# Side-chain swaps in a nanobody against an Acinetobacter DUF3298 protein

The starting design is a nanobody (VHH) modelled against a DUF3298 domain-containing protein from Acinetobacter shaoyimingii.

Target: MRTILLPIFTLLFCLSHSSIASAQQYYNVDLDILGYSPKTKNVYVFESKVHSNSEQHIYAHNLKDKELKQPLGTAKYLEIHDAKHFSQTLMTLKKELKKLQPLDFNTLKIDVLAQNSSQHDDTAQFSTIYTTQFMISTEKFQTTPQNLIHYSTDIKLKQAYLLPDNKGIIATFSSLAYPFDSGFYREESVLLIPKTTFKTVVLK

Starting nanobody: QVQLVESGGGLVQAGGSLRLSCAASGSISSFNYMGWYRQAPGKQRELVAAIFNDGGIWYADSVKGRFTLSRDNAKNTVYLQMNSLKPEDTAVYYCNVNSYNSYWGQGTQVTVSS

The two are predicted to dock like this:
């Protein structure tokens, strides 16, 4: 019962210092924005991790006001362990979800707030790890500050869609997931919400 | 590398029809959506219609019921059938494919005379 109160402040600080695990995962991550359900107030995302065999997941961004400030890595995954049930769920979502209006992602702006690097000698080879704090914004909407661990300085916008009822934008971006110009990129999704919804928060 | 070849634009009387085509030359192994934008003089470019990789379609309210987007997967081609054309539909129409990169055609002029 009290668990709900505890995660609010812990999420803000933990997610400001959260790191994405850099364990050797040599595959691309691609996202399909499936659409929106008015019933659940969720935007559903299909995630494909492709290497020799694909791993597939469905996760959701909840658009209720108290859920809109979700940082990277905190979206809720659907727990579906049966392959037949997974396929049925995916087919149902594709049929029932409302498509979101695509936006030209070049109208979005990435602002890098801080970027640091470190050297990691994991296998007798040096690789440079970048920790980047950034925001994505338009005139009316923005993300919270986001933290990213990646292997180049680049963050590339890939997709953008208008959320229903002028609630904001869902955007995706990709970053290098493995060092040495490996060609393994991870796409991640994030919400931009009205700038007027942000409170002043003392982060230190 | 992907190149987009647009065709089917031109001059037409109000109430008439045009069919735009966009063929992708090169390999598109996957995409998020394909569709059409338009830009009238002095206005911002706007999305007209998009077809997603799962076959779902989005239309702008201003064209619903008049325009039909379709795709021929065998030819990597999208078509925009434009019926009941109005002078307000006059614009340069751009084909767009969103995949690993965002690819754009050079545009085709559609002019609807009153």
């Amino acid at each position: 019962m009290r668990t709900i109160l505890l995660p609010i402040f812990t999420l803000l600080f933990c997610l400001s210092h959260s790191s994405i695990a850099s364990a050797q995962q040599y595959y691309n991550v691609d996202l399909d924005i499936l659409g929106y359900s008015p019933k659940t107030k969720n935007v559903y995302v299909f995630e494909s991790k492709v290497h020799s065999n694909s791993e597939q997941h469905i996760y959701a961004h909840n658009l209720k006001d108290k859920e809109l400030k979700q940082p990277l890595g905190t979206a809720k995954y659907l727990e579906i362990h049966d392959a037949k049930h997974f396929s049925q769920t995916l087919m149902t979502l594709k049929k029932e979800l409302k498509k979101l209006q695509p936006l030209d992602f070049n109208t979005l702006k990435i602002d890098v707030l801080a970027q640091n690097s470190s050297q990691h000698d994991d296998t007798a080879q040096f690789s440079t790890i970048y920790t980047t704090q950034f925001m994505i914004s338009t005139e009316k909407f923005q993300t919270t500050p986001q933290n990213l661990i990646h292997y180049s300085t680049d963050i590339k916008l890939k997709q953008a869609y208008l959320l229903p009822d002028n609630k904001g934008i869902i955007a995706t971006f990709s970053s290098l997931a493995y060092p040495f110009d490996s060609g393994f990129y991870r796409e991640e999704s994030v919400l931009l919400i009205p700038k007027t919804t942000f409170k002043t928060v003392v982060l230190k | 590398q992907v190149q987009l070849v647009e065709s089917g634009g031109g001059l037409v009387q109000a109430g008439g029809s045009l069919r735009l085509s966009c063929a992708a030359s090169g390999s598109i192994s996957s995409f998020n959506y394909m569709g059409w934008y338009r830009q009238a003089p002095g206005k911002q470019r706007e999305l007209v219609a998009a077809i997603f990789n799962d076959g779902g379609i989005w239309y702008a309210d201003s064209v619903k019921g008049r325009f039909t987007l379709s795709r021929d997967n065998a030819k990597n081609t999208v078509y925009l059938q434009m019926n009941s054309l109005k002078p307000e539909d006059t614009a340069v129409y751009y084909c767009n494919v969103n995949s690993y990169n965002s690819y754009w055609g050079q545009g085709t002029q559609v002019t609807v005379s009153s």

Numbering runs sequentially along each chain, without an antibody scheme. All structures and outcomes here are computed predictions, not laboratory measurements.

The nanobody's Tyr33, Leu47, Phe52 and Trp58 gather around the target's loop residue Pro102. CDR2 also reaches target Asp32, Lys94 and Lys99, while CDR3 meets target Phe105 and the strand carrying Lys156 and Lys158. Each variant makes one nanobody swap and is compared with the parent sequence, the best design so far.

## Ser102 to Glu

What happens with an acid at this CDR3 position?

Result: Glu102 is computed to be strongly unfavorable. Serine rests against target Phe105, but the variant has no reliable placement. The longer, negative side chain may be unwelcome near target Asp104.

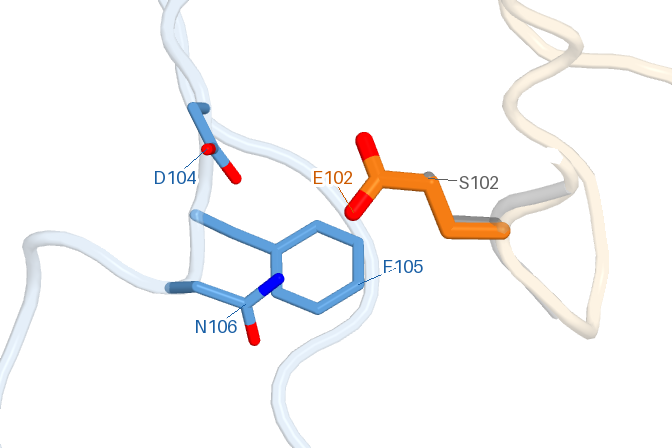
Ser102 to Glu, overlaid on the parent's pose near target Asp104 and Phe105, with the old side chain gray, the new orange and target residues blue. These views use one predicted model apiece and draw its polar contacts as dashes; the text follows the consensus of the predictions, so the two can differ.

## Asp54 to Glu

How does a longer acid fare in CDR2?

Result: The modelled interface deteriorates sharply. Aspartate lies against target Lys94 and forms a salt bridge with Lys99; with glutamate, the docking becomes uncertain. The charge is unchanged, so reach probably matters.

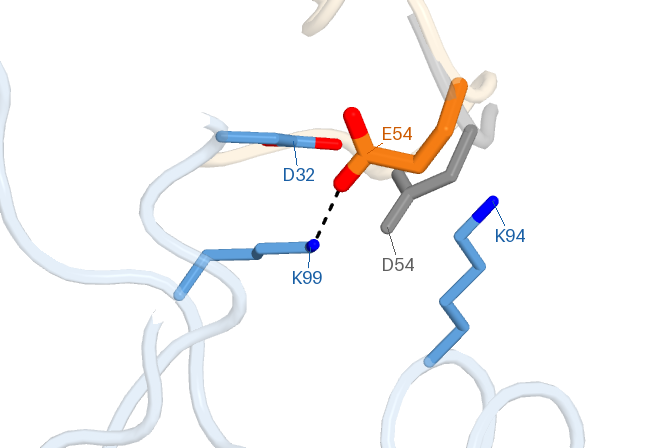
Asp54 to Glu, with target Asp32, Lys94 and Lys99.

## Tyr100 to Ile

What follows when a branched side chain replaces this CDR3 ring?

Result: The swap is predicted to be highly deleterious. Tyr100 hydrogen-bonds through its backbone to target Lys158, whereas the variant finds no dependable position. Isoleucine branches close to the backbone and may restrict the loop's shape.

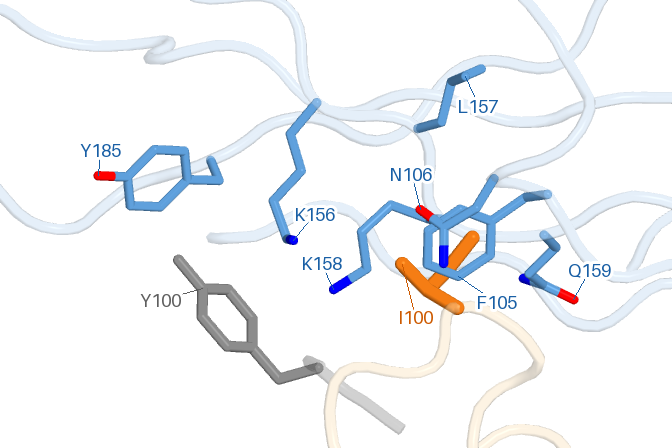
Tyr100 to Ile, overlaid on the parent's pose near target Phe105, Lys158 and Tyr185.

## Tyr100 to Gly

And if the same position has no side chain?

Result: The modelled interface improves, and Gly100 enters the parent sequence. The backbone hydrogen bond gives way to glancing contact with target Phe105, Leu157 and Lys158, and nanobody Asn101 loses its bond to target Lys156. These losses do not explain the gain; glycine may let the loop relax in a way that tyrosine and isoleucine cannot.

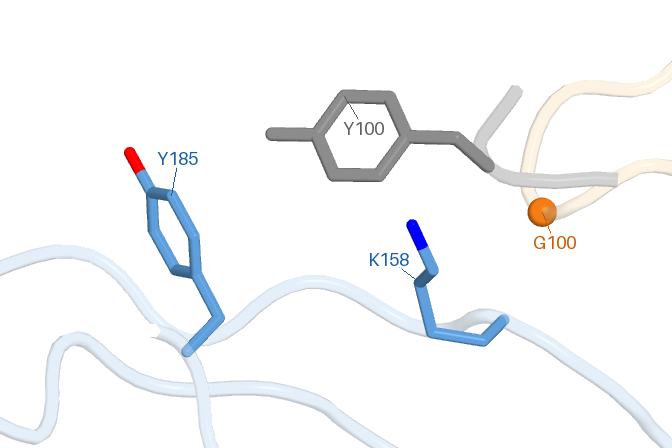
Tyr100 to Gly, with target Lys158 and Tyr185.

## Phe52 to Leu

What does a smaller hydrophobic residue do here in CDR2?

Result: Leu52 is computed to be unfavorable. Like phenylalanine, it touches target Lys99, Pro102 and Tyr161, but the nanobody shifts. New contacts form with target Asp32, Leu103 and Phe105, while nanobody Tyr33 leaves Tyr161, Ala50 leaves Pro102, and Asn98 loses its bond to the target backbone. The flat ring probably helps set the orientation.

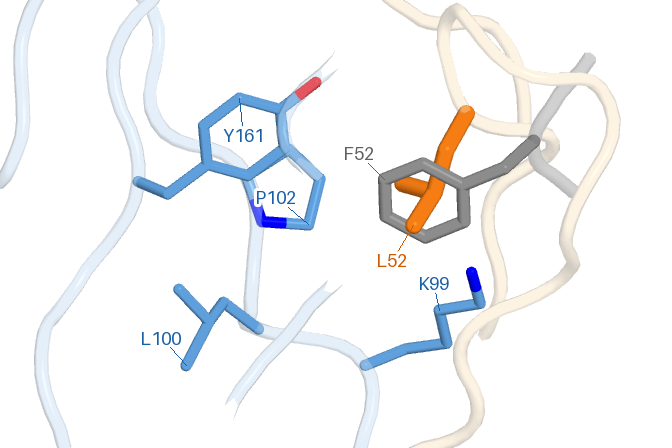
Phe52 to Leu, with target Lys99, Pro102 and Tyr161.

## Ser102 to Lys

How does a positive charge fare at this CDR3 site?

Result: The prediction is that lysine is deleterious. It keeps serine's contact with target Phe105 and adds a salt bridge to Asp104, so the contacts alone do not account for the decline. With both glutamate and lysine losing, a small residue seems preferred.

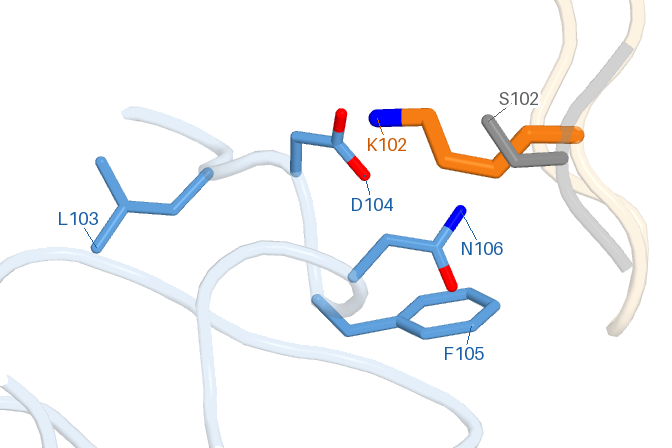
Ser102 to Lys, with target Asp104 and Phe105.

## Asp54 to Thr

What if this CDR2 residue is uncharged?

Result: Thr54 is computed to be very unfavorable. No trustworthy arrangement of the complex emerges. Threonine cannot reproduce aspartate's salt bridge to target Lys99, which suggests that charge matters alongside length.

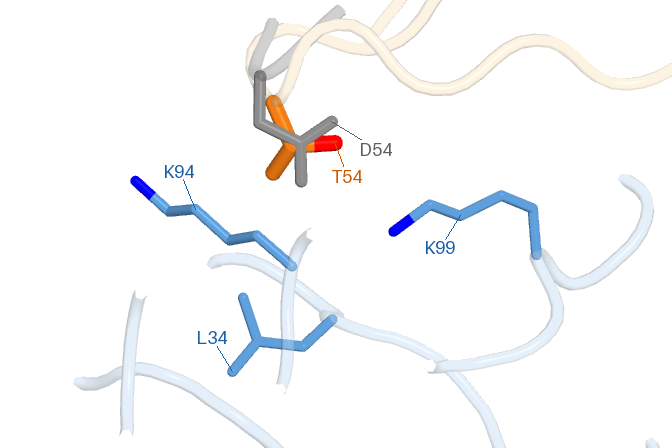
Asp54 to Thr, with target Leu34, Lys94 and Lys99.

## Asn98 to Pro

What is the effect of a rigid residue early in CDR3?

Result: A large deterioration appears in the modelled interface. Asparagine hydrogen-bonds to the backbone of target Lys158, while the proline variant cannot be placed with confidence. Proline lacks a polar side chain for that bond and may also distort the loop.

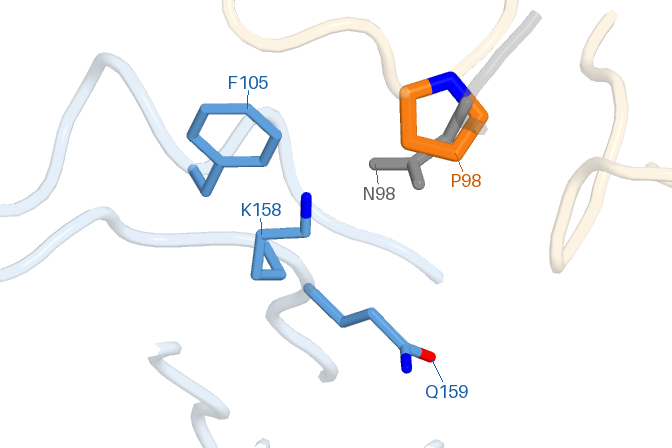
Asn98 to Pro, overlaid on the parent's pose near target Phe105, Lys158 and Gln159.

## Tyr33 to Leu

How does CDR1 respond to an aliphatic residue here?

Result: Leucine is predicted to be severely deleterious. Tyrosine sits against target Pro102 and Tyr161, and without it the binding mode is unclear. Both partners are rings, which may favor a flat neighbor.

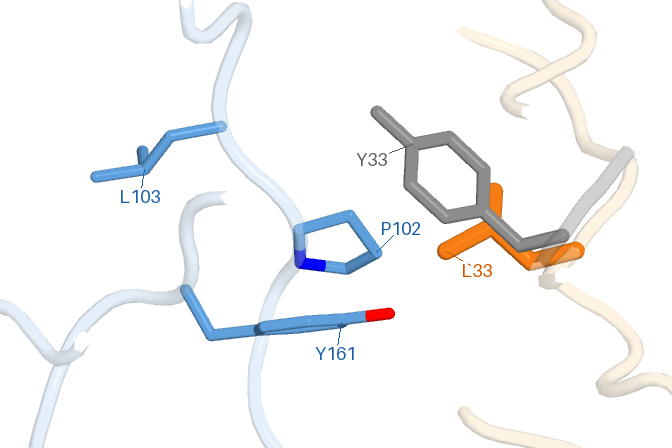
Tyr33 to Leu, with target Pro102, Leu103 and Tyr161.

## Asn98 to Ile

What about a hydrophobic residue of similar size at this CDR3 position?

Result: This swap is computed to be markedly unfavorable. The model settles on no convincing complex. Like proline, isoleucine cannot make asparagine's side-chain bond to the backbone of target Lys158, a plausible common cause.

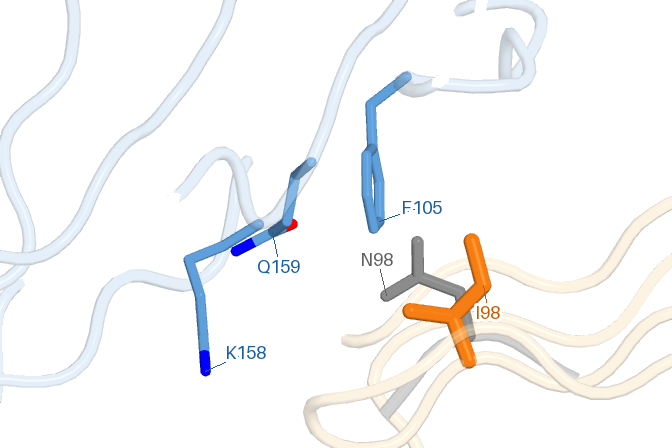
Asn98 to Ile, overlaid on the parent's pose near target Phe105, Lys158 and Gln159.

## Tyr33 to His

What does a smaller, polar ring do in CDR1?

Result: His33 is predicted to be beneficial and joins Gly100 in the parent sequence. It meets target Pro102 and Tyr161 just as tyrosine does, so the gain has no obvious source in the contacts. Taken with the leucine variant, it suggests that a flat ring matters and a compact one fits better.

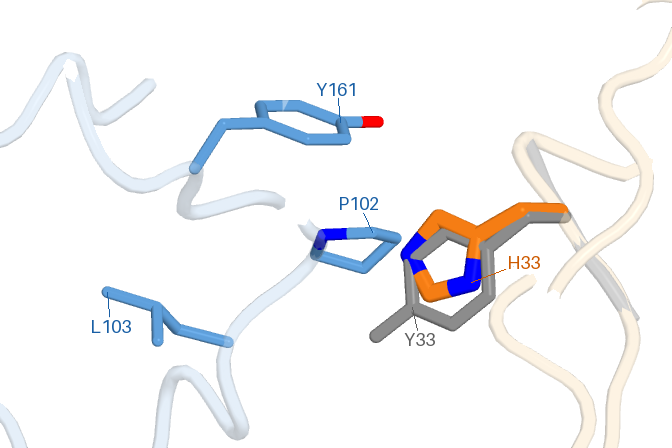
Tyr33 to His, with target Pro102, Leu103 and Tyr161.

## Asn53 to Leu

What happens when this CDR2 amide becomes a hydrocarbon?

Result: The modelled interface deteriorates. Asparagine hydrogen-bonds to target Asp32, whereas leucine makes no lasting contact with the target. The carboxylate probably needs a hydrogen-bond donor, which leucine's side chain lacks.

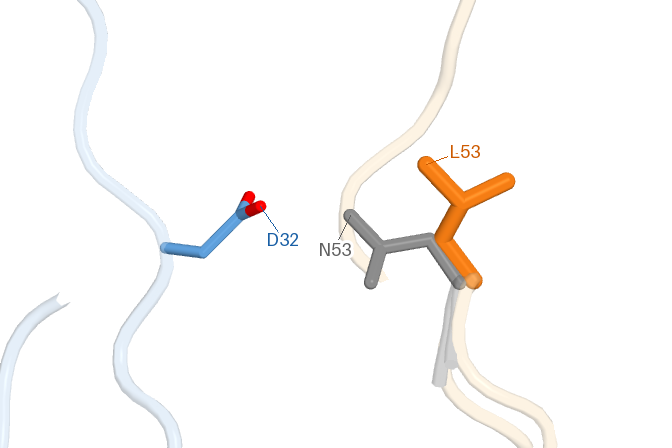
Asn53 to Leu, with target Asp32.

## Phe52 to Trp

How does a larger aromatic fare at this CDR2 site?

Result: Tryptophan is computed to be strongly unfavorable. The nanobody's position becomes poorly defined. The space that phenylalanine fills among target Lys99, Pro102 and Tyr161 may be too tight for a double ring.

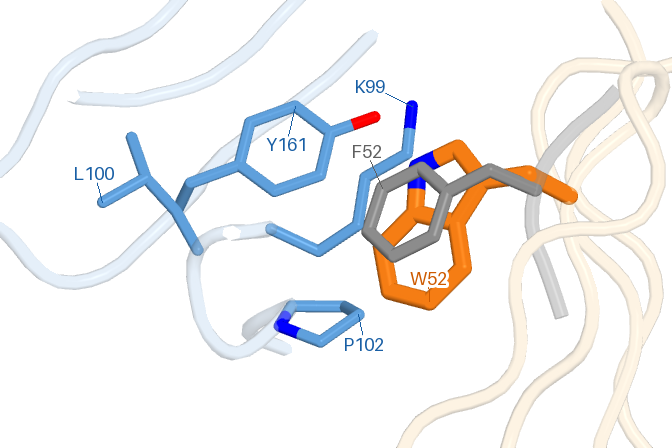
Phe52 to Trp, with target Lys99, Pro102 and Tyr161.

## Phe52 to Glu

And an acid in the same place?

Result: The predicted effect is heavily deleterious. No reliable docking is found, although target Lys99 could in principle pair with glutamate. Together, the swaps here suggest that the site wants a nonpolar ring of phenylalanine's size.

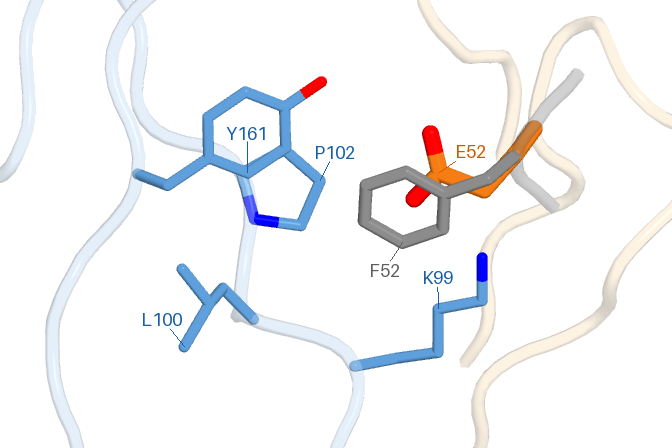
Phe52 to Glu, with target Lys99, Pro102 and Tyr161.

## Gly56 to Asn

What comes of adding a side chain at this CDR2 glycine?

Result: Asn56 is computed to be unfavorable. Glycine only grazes target Lys99; asparagine rests against it and hydrogen-bonds to the backbone of Lys94. Nanobody Trp104 also gains contact with target Asp104. The added contacts leave the decline unexplained, though the loop may rely on glycine's flexibility.

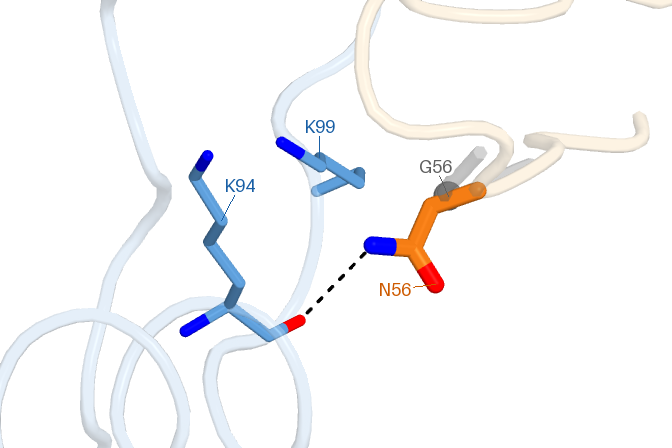
Gly56 to Asn, with target Lys94 and Lys99.

## Asp54 to Glu, with His33 and Gly100 present

How does the longer acid behave in the current parent sequence?

Result: The modelled interface again deteriorates greatly. This time glutamate keeps the contact with target Lys94 and the salt bridge to Lys99, and nanobody Trp104 reaches target Asp104. However, neighboring Asn53 loses its hydrogen bond to target Asp32, so the extra length may push CDR2 out of register.

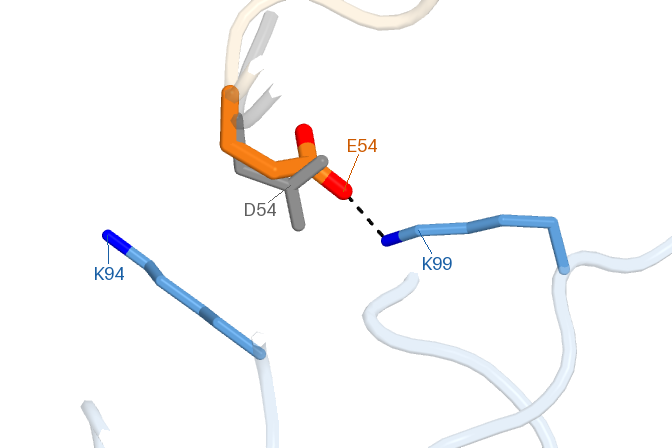
Asp54 to Glu, with target Lys94 and Lys99.

## Trp58 to Tyr

What changes with a single, hydroxyl-bearing ring at this end of CDR2?

Result: Tyr58 is predicted to be beneficial and is kept. In the parent sequence, tryptophan leans only on target Gln101. Tyrosine lies along Lys99, Leu100 and Gln101 and hydrogen-bonds to Gln101, while nanobody Leu47 gains contact with that glutamine and Trp104 with target Asp104. The slimmer ring probably follows this loop more closely.

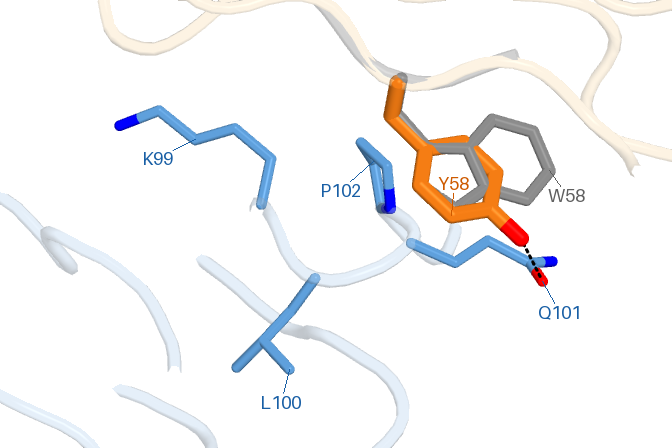
Trp58 to Tyr, with target Lys99, Leu100, Gln101 and Pro102.

## The final design

The best design overall combines Tyr33 to His, Trp58 to Tyr and Tyr100 to Gly. Its interface is confidently modelled and computed to be far more favorable than the starting one, with the bond from nanobody Asn101 to target Lys156 present again.

Final nanobody: QVQLVESGGGLVQAGGSLRLSCAASGSISSFNHMGWYRQAPGKQRELVAAIFNDGGIYYADSVKGRFTLSRDNAKNTVYLQMNSLKPEDTAVYYCNVNSGNSYWGQGTQVTVSS

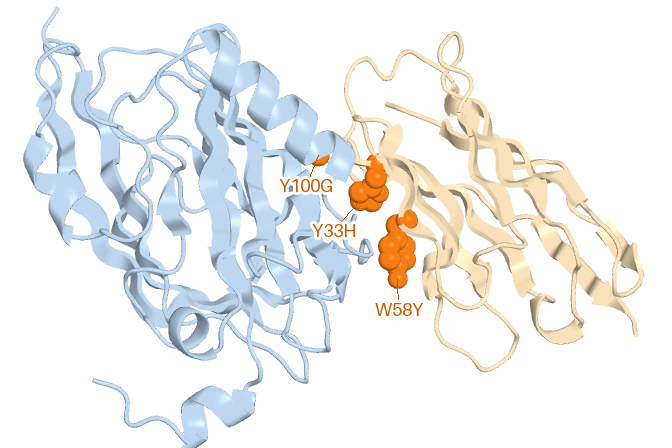
The final complex, with the target pale blue, the nanobody pale orange and the changed side chains as orange spheres.

## What this target wants from a binder

The predictions favor modestly sized rings against the target's Lys99 to Pro102 loop and Tyr161: histidine at nanobody position 33, phenylalanine at 52 and tyrosine at 58. Around them, they favor short polar residues, with Asp54 pairing with target Lys99, Asn53 bonding to target Asp32, and Asn98 bonding to the backbone of target Lys158. Nanobody positions 56, 100 and 102 do best small, as glycine, glycine and serine.

They disfavor leucine in place of the rings at 33 or 52, extra bulk or an acid at 52, a longer or uncharged residue at 54, nonpolar replacements at 53 or 98, isoleucine at 100 and long charged residues at 102. An added salt bridge or hydrogen bond does not by itself make a better predicted interface.